# Designing a nanobody against a ferritin family protein

The target is a ferritin family protein from Chloroflexota: MVSENEKTLEGLRVAVQMEIDGKDFYLKASHESSNEMGRKLLESLSAEEDLHRQKFEQIYQTLRQKKSWPNIKLESTGEQHLKTLFAQQVEKLGTGITALTTELEAVDTAMDMENKSYDFYKARSRTATFAAEKDFYEAVAAEETVHHQLLRDYYDYLKDPVQWFAQKEHPSLDGG

The starting nanobody, numbered sequentially rather than by an antibody scheme: EVQLVESGGGLVQAGGSLRLSCVASGIIDDDYEMAWYRQPPGNERDWVATIFDDYKVYADSVKGRFTVSRDNAKNTLYLQMNSLEPEDTATYYCWDDDEEIWGQGTLVTVSS

A model of the two together, with the target as the first chain:
Amino acid sequence: MVSENEKTLEGLRVAVQMEIDGKDFYLKASHESSNEMGRKLLESLSAEEDLHRQKFEQIYQTLRQKKSWPNIKLESTGEQHLKTLFAQQVEKLGTGITALTTELEAVDTAMDMENKSYDFYKARSRTATFAAEKDFYEAVAAEETVHHQLLRDYYDYLKDPVQWFAQKEHPSLDGG
Amino acid sequence: EVQLVESGGGLVQAGGSLRLSCVASGIIDDDYEMAWYRQPPGNERDWVATIFDDYKVYADSVKGRFTVSRDNAKNTLYLQMNSLEPEDTATYYCWDDDEEIWGQGTLVTVSS
């Protein structure tokens, strides 16, 4: 028979691996970016994924030893940092940014990765054994939504910076 | 109704290889995880490997020797087991997290 703890531990092993792969993807993409904004933004996203990995690993070790979900919280300082960095880079670069096709493809892949991670964490939240487990998976899923929204905004900016500014300045007009 | 049927177990000498199959007899959502577990004689069922989308995760005791894979066209989960050791002797079970179901198991015996 498989205990509920064994399934909870298995889910944490999958989560750790997903965060490792995400961290490595973003780091590689940051090194391949041809612009300062992409390098900084993707490097920051890599660091966010590594913080998630560290929390999942810490939870895994504690749960394995003590058979209870530890009181570990996900602090949301990364969202503010990412939004501030994005805004600063857009202000600095204006419409003068150029996008490589390979970077647009990488950002598109990253958005898909964030959606898959969101789906996994939401599923684990629904079947969580511990109340703190449910809350933690919900918090990580919420951060994946923030990452996806940022990546979409970055994608749109890279693809058509003039249109991006038109929509931002006059959102009721949608740049139509 | 989804059912899981494992196959491919048998007797093999240490150092040998086996490939296990788990065939789903219904519609399986590709986005949900599937896993292999094993139950050694007289022991509890232990996790072996999980596949979720493109992610493959392994227990430390099998990492580098076992490979999990999935053929969605055939609704089949595979476990390729190489460099088998007597400690790998167990009944191997397939798990589908979406339907929360087990297969019937397939016995693997590794002789020294």
């Amino acid at each position: 028979m498989v205990s509920e703890n064994e399934k909870t531990l298995e889910g944490l092993r999958v989560a750790v691996q997903m965060e490792i792969d995400g961290k490595d993807f973003y780091l590689k993409a940051s090194h391949e970016s041809s612009n300062e904004m992409g390098r900084k933004l993707l490097e920051s996203l890599s660091a966010e994924e590594d913080l998630h990995r560290q929390k999942f690993e810490q939870i895994y070790q504690t749960l394995r030893q003590k058979k209870s979900w530890p009181n570990i919280k996900l602090e949301s300082t990364g969202e503010q940092h990412l939004k501030t960095l994005f805004a600063q880079q857009v202000e600095k670069l204006g419409t003068g940014i150029t996008a490589l096709t390979t970077e647009l493809e990488a950002v598109d892949t990253a958005m898909d990765m964030e959606n898959k991670s969101y789906d996994f964490y939401k599923a684990r939240s629904r079947t969580a054994t511990f109340a703190a487990e449910k809350d933690f998976y919900e918090a990580v899923a919420a951060e994946e939504t923030v990452h996806h929204q940022l990546l979409r905004d970055y994608y749109d900016y890279l693809k058509d910076p003039v249109q991006w500014f038109a929509q931002k300045e006059h959102p009721s007009l949608d740049g139509g | 109704e989804v059912q899981l049927v494992e196959s491919g177990g048998g007797l093999v000498q240490a150092g040998g290889s086996l490939r296990l199959s788990c065939v789903a007899s219904g519609i399986i959502d590709d986005d949900y995880e599937m896993a292999w577990y094993r139950q050694p004689p007289g022991n509890e069922r232990d996790w072996v490997a999980t596949i979720f989308d493109d992610y493959k995760v392994y227990a430390d005791s099998v990492k580098g020797r076992f490979t999990v894979s999935r053929d969605n066209a055939k609704n089949t989960l595979y476990l390729q087991m190489n460099s088998l050791e007597p400690e790998d002797t167990a009944t191997y079970y397939c798990w589908d997290d979406d339907e929360e179901i087990w297969g019937q198991g397939t016995l693997v015996t590794v002789s020294s």

All structures and binding effects here are model predictions, and experiments could show something different.

1. What does D53E+Y55V do to the starting design? In the binder's CDR2, D53 forms a salt bridge with target K116, and Y55 lies against target M18 and D21. Prediction: the variant binds better and becomes the best design so far. E53 keeps the salt bridge, V55 meets target Q17 and M18, and binder F52 gains contact with target V14. A compact valine may let the loop settle more snugly, though either substitution could be responsible.

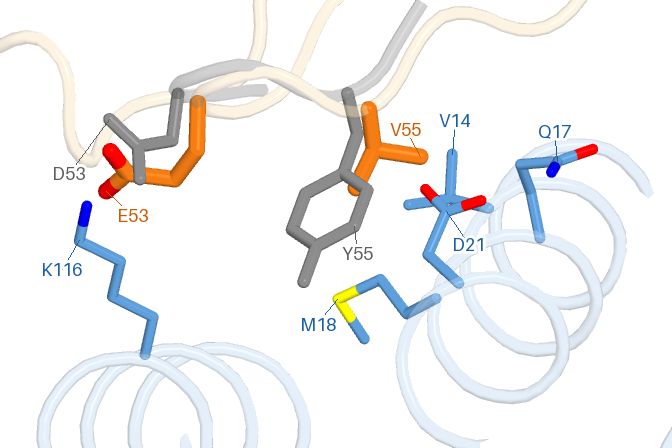
Y55V and D53E, with old side chains in gray, new ones in orange and target residues, including Q17, M18 and K116, in blue. Throughout, dashed lines are the polar contacts of just the one model drawn; the discussion ignores those that don't recur across predictions.

2. How does D31G+V55D fare? Binder D31, in CDR1, only grazes target K116, while V55 rests against target Q17 and M18. Prediction: binding is far worse, and the model cannot place the binder reliably. Aspartate puts a charge beside the target's greasy M18 and near its acidic D21, a plausible cause, although glycine may also loosen CDR1.

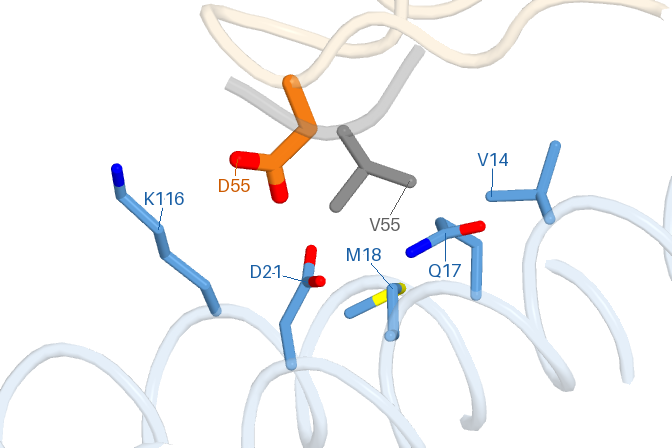
V55D beside target Q17, M18 and D21.

3. What about D31N+K56Q? Both binder positions are at the edge of the interface, with D31 brushing target K116 and CDR2's K56 brushing target Q17. Prediction: binding stays about the same, and the substitutions are not kept. Neither new amide makes a lasting contact with the target, which suggests that the original charges contribute little.

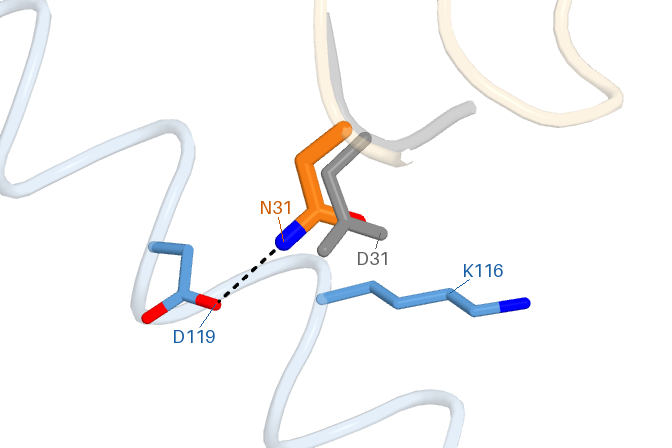
D31N near target K116 and D119.

4. What happens with F52I? The ring of binder F52, in CDR2, sits against a hydrophobic patch formed by target V14, M18 and F120. Prediction: this variant binds worse, with no dependable binding geometry. Isoleucine is hydrophobic too, so greasiness alone seems insufficient. Its shorter, branched side chain probably cannot cover the patch as a flat ring does.

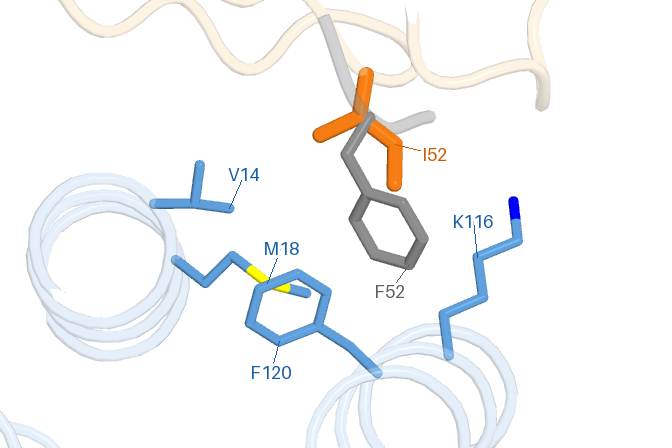
F52I among target V14, M18 and F120.

5. What is the effect of T50Y? Binder T50, at the start of CDR2, hydrogen-bonds to target E10 and lies against both E10 and V14. Prediction: the design binds far worse, and its position on the target is uncertain. Tyrosine still offers a hydroxyl, but on a much larger side chain that probably does not fit so close to the target helix.

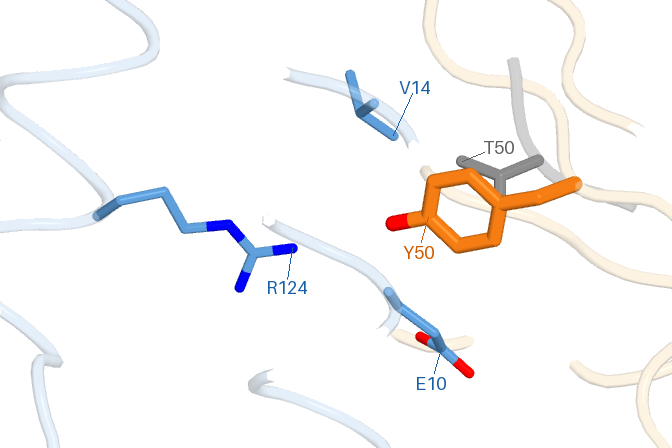
T50Y with target E10, V14 and R124.

6. And T50F+D97E? This replaces the same binder threonine, next to target E10 and V14, along with CDR3's D97, which has no consistent target contact at this stage. Prediction: binding is far worse, and no convincing complex emerges. D97E is not tested separately, but the resemblance to T50Y suggests that an aromatic ring crowds position 50.

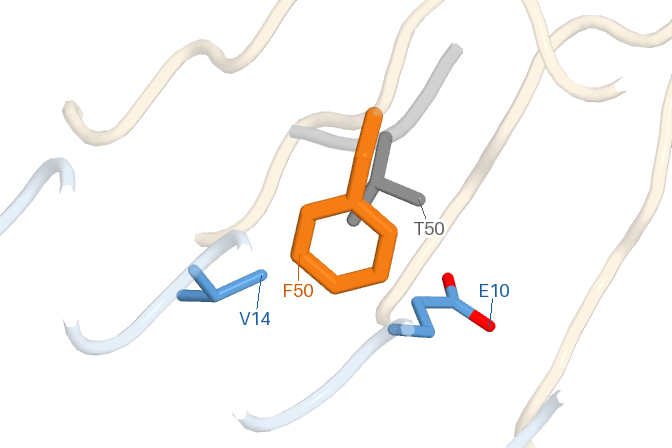
T50F next to target E10 and V14.

7. Where does E33R+V57L lead? Binder E33, in CDR1, forms a salt bridge with target R124 but also sits near the like-charged target E10. In CDR2, V57 touches target R13, V14 and Q17. Prediction: the pair binds far worse, leaving the binder without a well-defined position. Arginine could pair with E10, but it would also face the positive R124, and leucine may overfill the valine's space. Either could explain the loss.

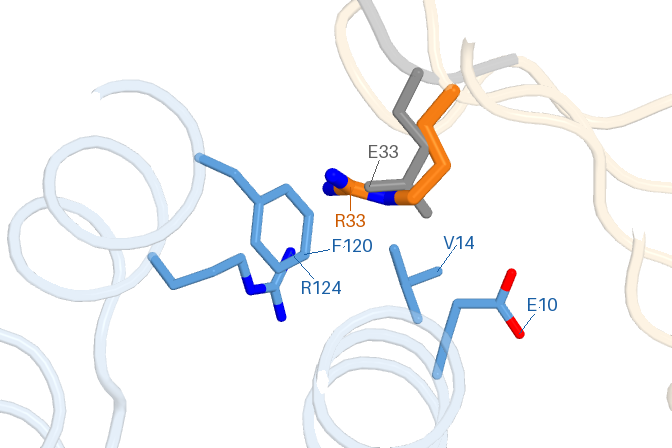
E33R among target E10, F120 and R124.

8. How does the design respond to F52D? The residue replaced is again the binder phenylalanine covering target V14, M18 and F120. Prediction: it binds far worse, and the model finds no trustworthy arrangement. Aspartate removes the ring and brings a short, charged group to a nonpolar surface. The cost of stripping water from that charge may explain why the loss exceeds that of F52I.

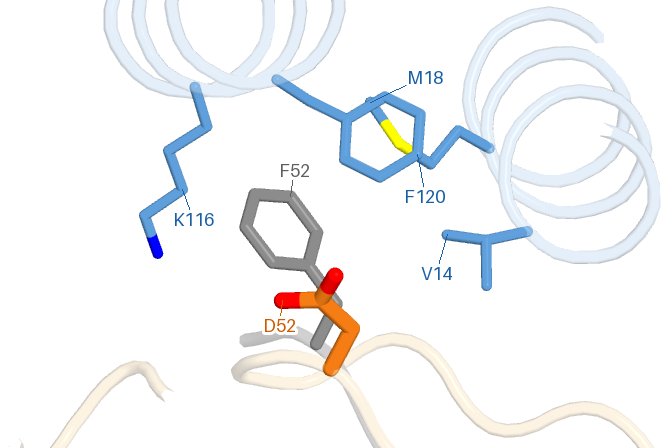
F52D facing target V14, M18 and F120.

9. What comes of F52Y+K56G? Binder F52 contacts target V14, M18 and F120, whereas K56 only skims target Q17. Prediction: binding is essentially unchanged, so the best design so far stays. Y52 holds on to M18 and F120, but binder positions 50 and 52 both lose target V14. Elsewhere, binder W95 reaches target V2 and binder E100 forms a salt bridge with target K7. Retaining the ring probably preserves most of the fit.

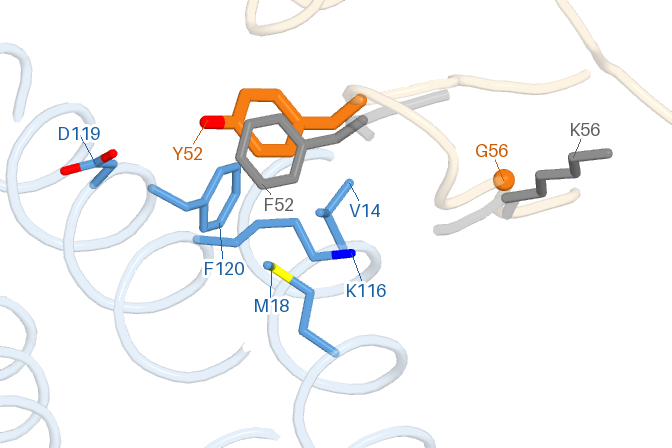
F52Y and K56G, shown with target V14, M18, K116 and F120.

10. What does E53G+V57K do? Binder E53 makes the salt bridge to target K116, and V57 nestles against target R13, V14 and Q17. Prediction: far worse binding, with no reliable placement. Glycine gives up the salt bridge and makes the loop more flexible, while lysine brings a long, positive side chain toward R13. Both are plausible costs, and this variant cannot separate them.

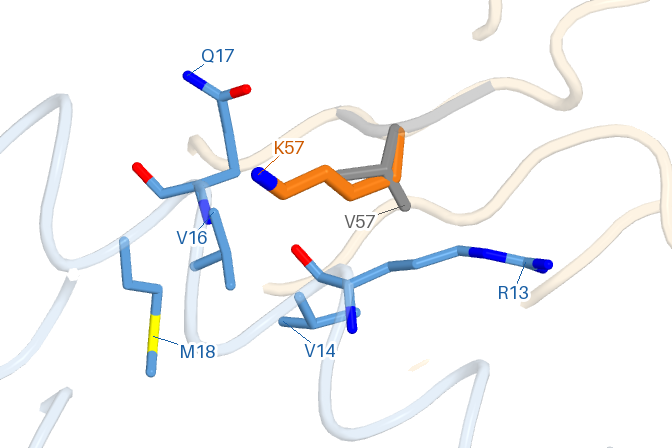
V57K laid onto the earlier design's pose, near target R13, V14 and Q17.

11. What happens with T50P? Binder T50 touches target E10 and V14 and donates a hydrogen bond to E10, which proline cannot do. Prediction: the variant binds far better and is the new best design so far. P50 still touches both residues, and binder framework residue Y37 now hydrogen-bonds to E10. Binder E33 gains target F120, binder F52 trades target V14 for K116, and binder E53 loses its salt bridge to K116. Proline's compact, rigid ring probably suits the tight space, with Y37 taking over the polar role.

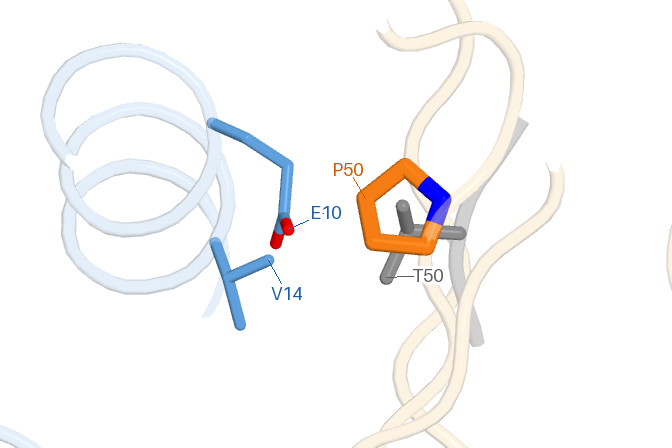
T50P against target E10 and V14.

12. How does F52Y fare on its own, with P50 in place? Binder F52 now lies against target M18, K116 and F120. Prediction: there is no real change in binding, and the substitution is not kept. Y52 preserves those contacts and adds hydrogen bonds to the target backbone at K116 and F120. These may merely replace bonds to water, leaving the ring to do the work.

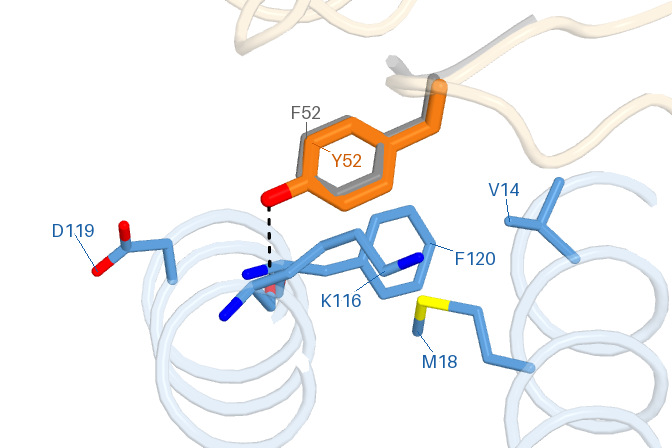
F52Y with target M18, K116 and F120.

13. What about K56H+E100Y? Binder K56 makes only glancing contact with target Q17, and E100, in CDR3, rests against target T127. Prediction: binding becomes far worse, and the complex is poorly defined. Position 56 has accepted glutamine and glycine, so suspicion leans toward E100Y, which swaps a charge for a bulky ring. Histidine is not ruled out, however, and these modest contacts do not explain so large a loss.

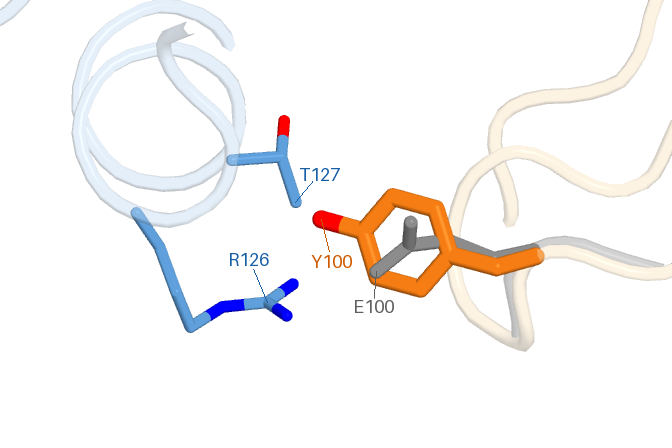
E100Y laid onto the earlier design's pose, beside target R126 and T127.

14. What is the effect of E33I+F52Y? Binder E33 touches target F120 and pairs with target R124, while remaining close to the negative target E10. Binder F52 contacts target M18, K116 and F120. Prediction: this combination binds better and becomes the best design so far. I33 fits against target E10, V14 and F120, and Y52 against V14 and F120. Binder Y37 and W95 gain target E6 and binder P50 gains target R13, while binder Y37 and R45 leave target V2. Since F52Y alone made little difference, E33I is the likelier contributor. Relieving repulsion and adding hydrophobic contact apparently outweigh the lost salt bridge.

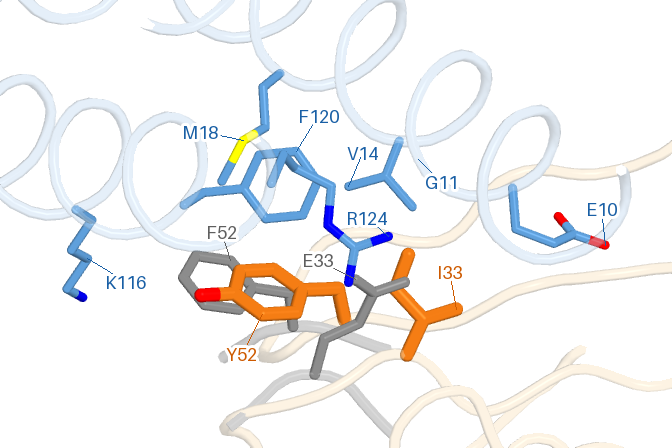
E33I and F52Y among target E10, V14, F120 and R124.

15. Where does P50I+W95E lead? Binder P50 sits against target E10 and R13, and W95, in CDR3, spreads across target E6, K7 and E10. Prediction: the design binds worse. I50 keeps proline's contacts, but E95 loses the tryptophan's and places a negative charge near E10. Binder D97 also ends up near E10, losing its salt bridge and backbone hydrogen bond to target K7. The contacts point toward W95E, although losing proline's rigidity may matter too.

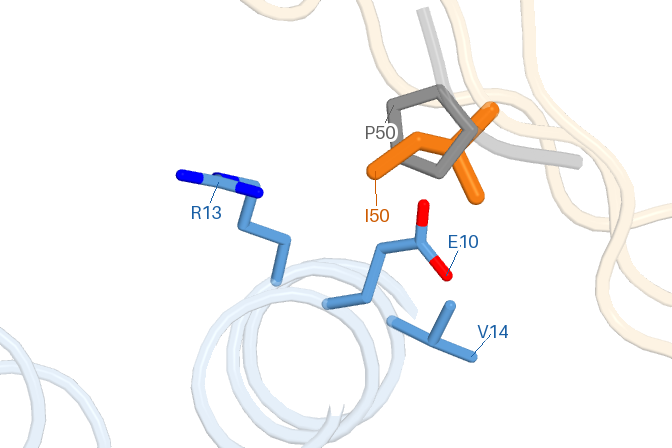
P50I beside target E10, R13 and V14.

16. How does Y52P+K56R turn out? Binder Y52 covers target V14 and F120, and K56 is only just in reach of target Q17. Prediction: it binds far worse, and the model cannot settle on a placement. Proline removes the aromatic ring and constrains the CDR2 backbone. That seems a likelier cause than the conservative K56R, though neither is tested alone.

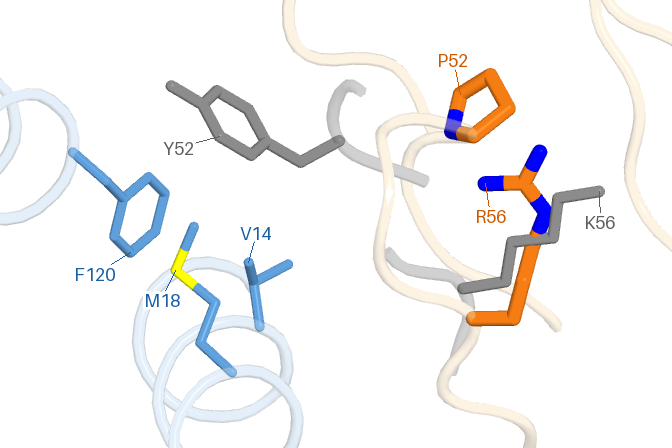
Y52P and K56R laid onto the earlier design's pose, with target V14, M18 and F120.

17. What does P50S+Y52R do? Binder P50 contacts target E10 and R13, while Y52 contacts target V14 and F120. Prediction: the result is worse binding. S50 hydrogen-bonds to E10 but lacks proline's snug contacts, and R52 still reaches V14 and F120. Binder W95 loses contact with target K7, while binder D97 presses closer to it. Polar replacements probably suit these surfaces less well than the two rings, but their separate effects are unknown.

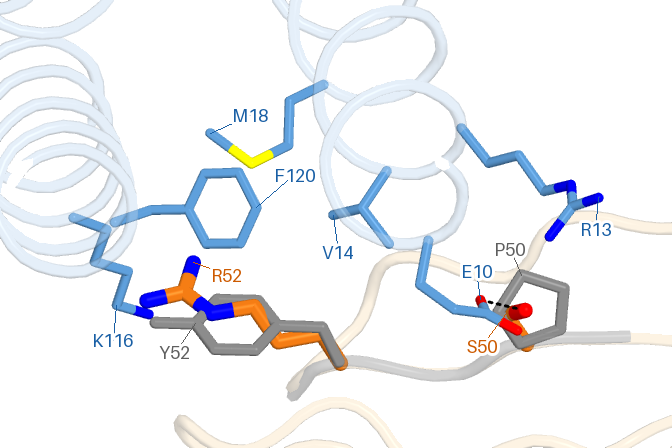
Y52R and P50S with target E10, R13, V14 and F120.

The best design overall is variant 14, which carries E33I+T50P+F52Y+D53E+Y55V. It is predicted to bind far better than the starting nanobody, and its interface is modelled with confidence.

Its sequence is: EVQLVESGGGLVQAGGSLRLSCVASGIIDDDYIMAWYRQPPGNERDWVAPIYEDVKVYADSVKGRFTVSRDNAKNTLYLQMNSLEPEDTATYYCWDDDEEIWGQGTLVTVSS

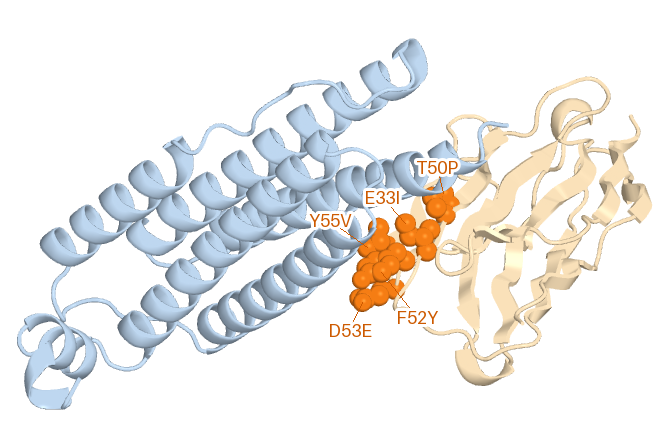
The whole final complex, with the target in pale blue, the binder in pale orange and side chains that differ from the start as orange spheres.

For this target, the predictions favor close nonpolar contact along the helical surface around its E10, V14 and F120. Binder position 50 does best with compact proline, the only substitution to give a large predicted gain by itself. Position 52 favors an aromatic ring, with phenylalanine and tyrosine about equal, and position 33 appears to prefer hydrophobic isoleucine to a charged residue. Valines at 55 and 57 cover target R13, Q17 and M18, though the evidence for each comes from paired substitutions.

Around that core, the favored design keeps binder W95 across target E6, K7 and E10, and binder Y37 hydrogen-bonded to E10. Binder D97 forms salt bridges with target K7 and R124, while binder W47, E100 and W102 touch target R13, K7 and E6, respectively. Binder positions 31 and 56 tolerate some changes.

The predictions argue against aromatic bulk at binder position 50 and against losing the ring at 52. Less firmly, they discourage acidic residues at 55 or 95, basic residues at 33 or 57, and tyrosine at 100. On this surface, shape and hydrophobic fit appear to count for more than an extra hydrogen bond or salt bridge.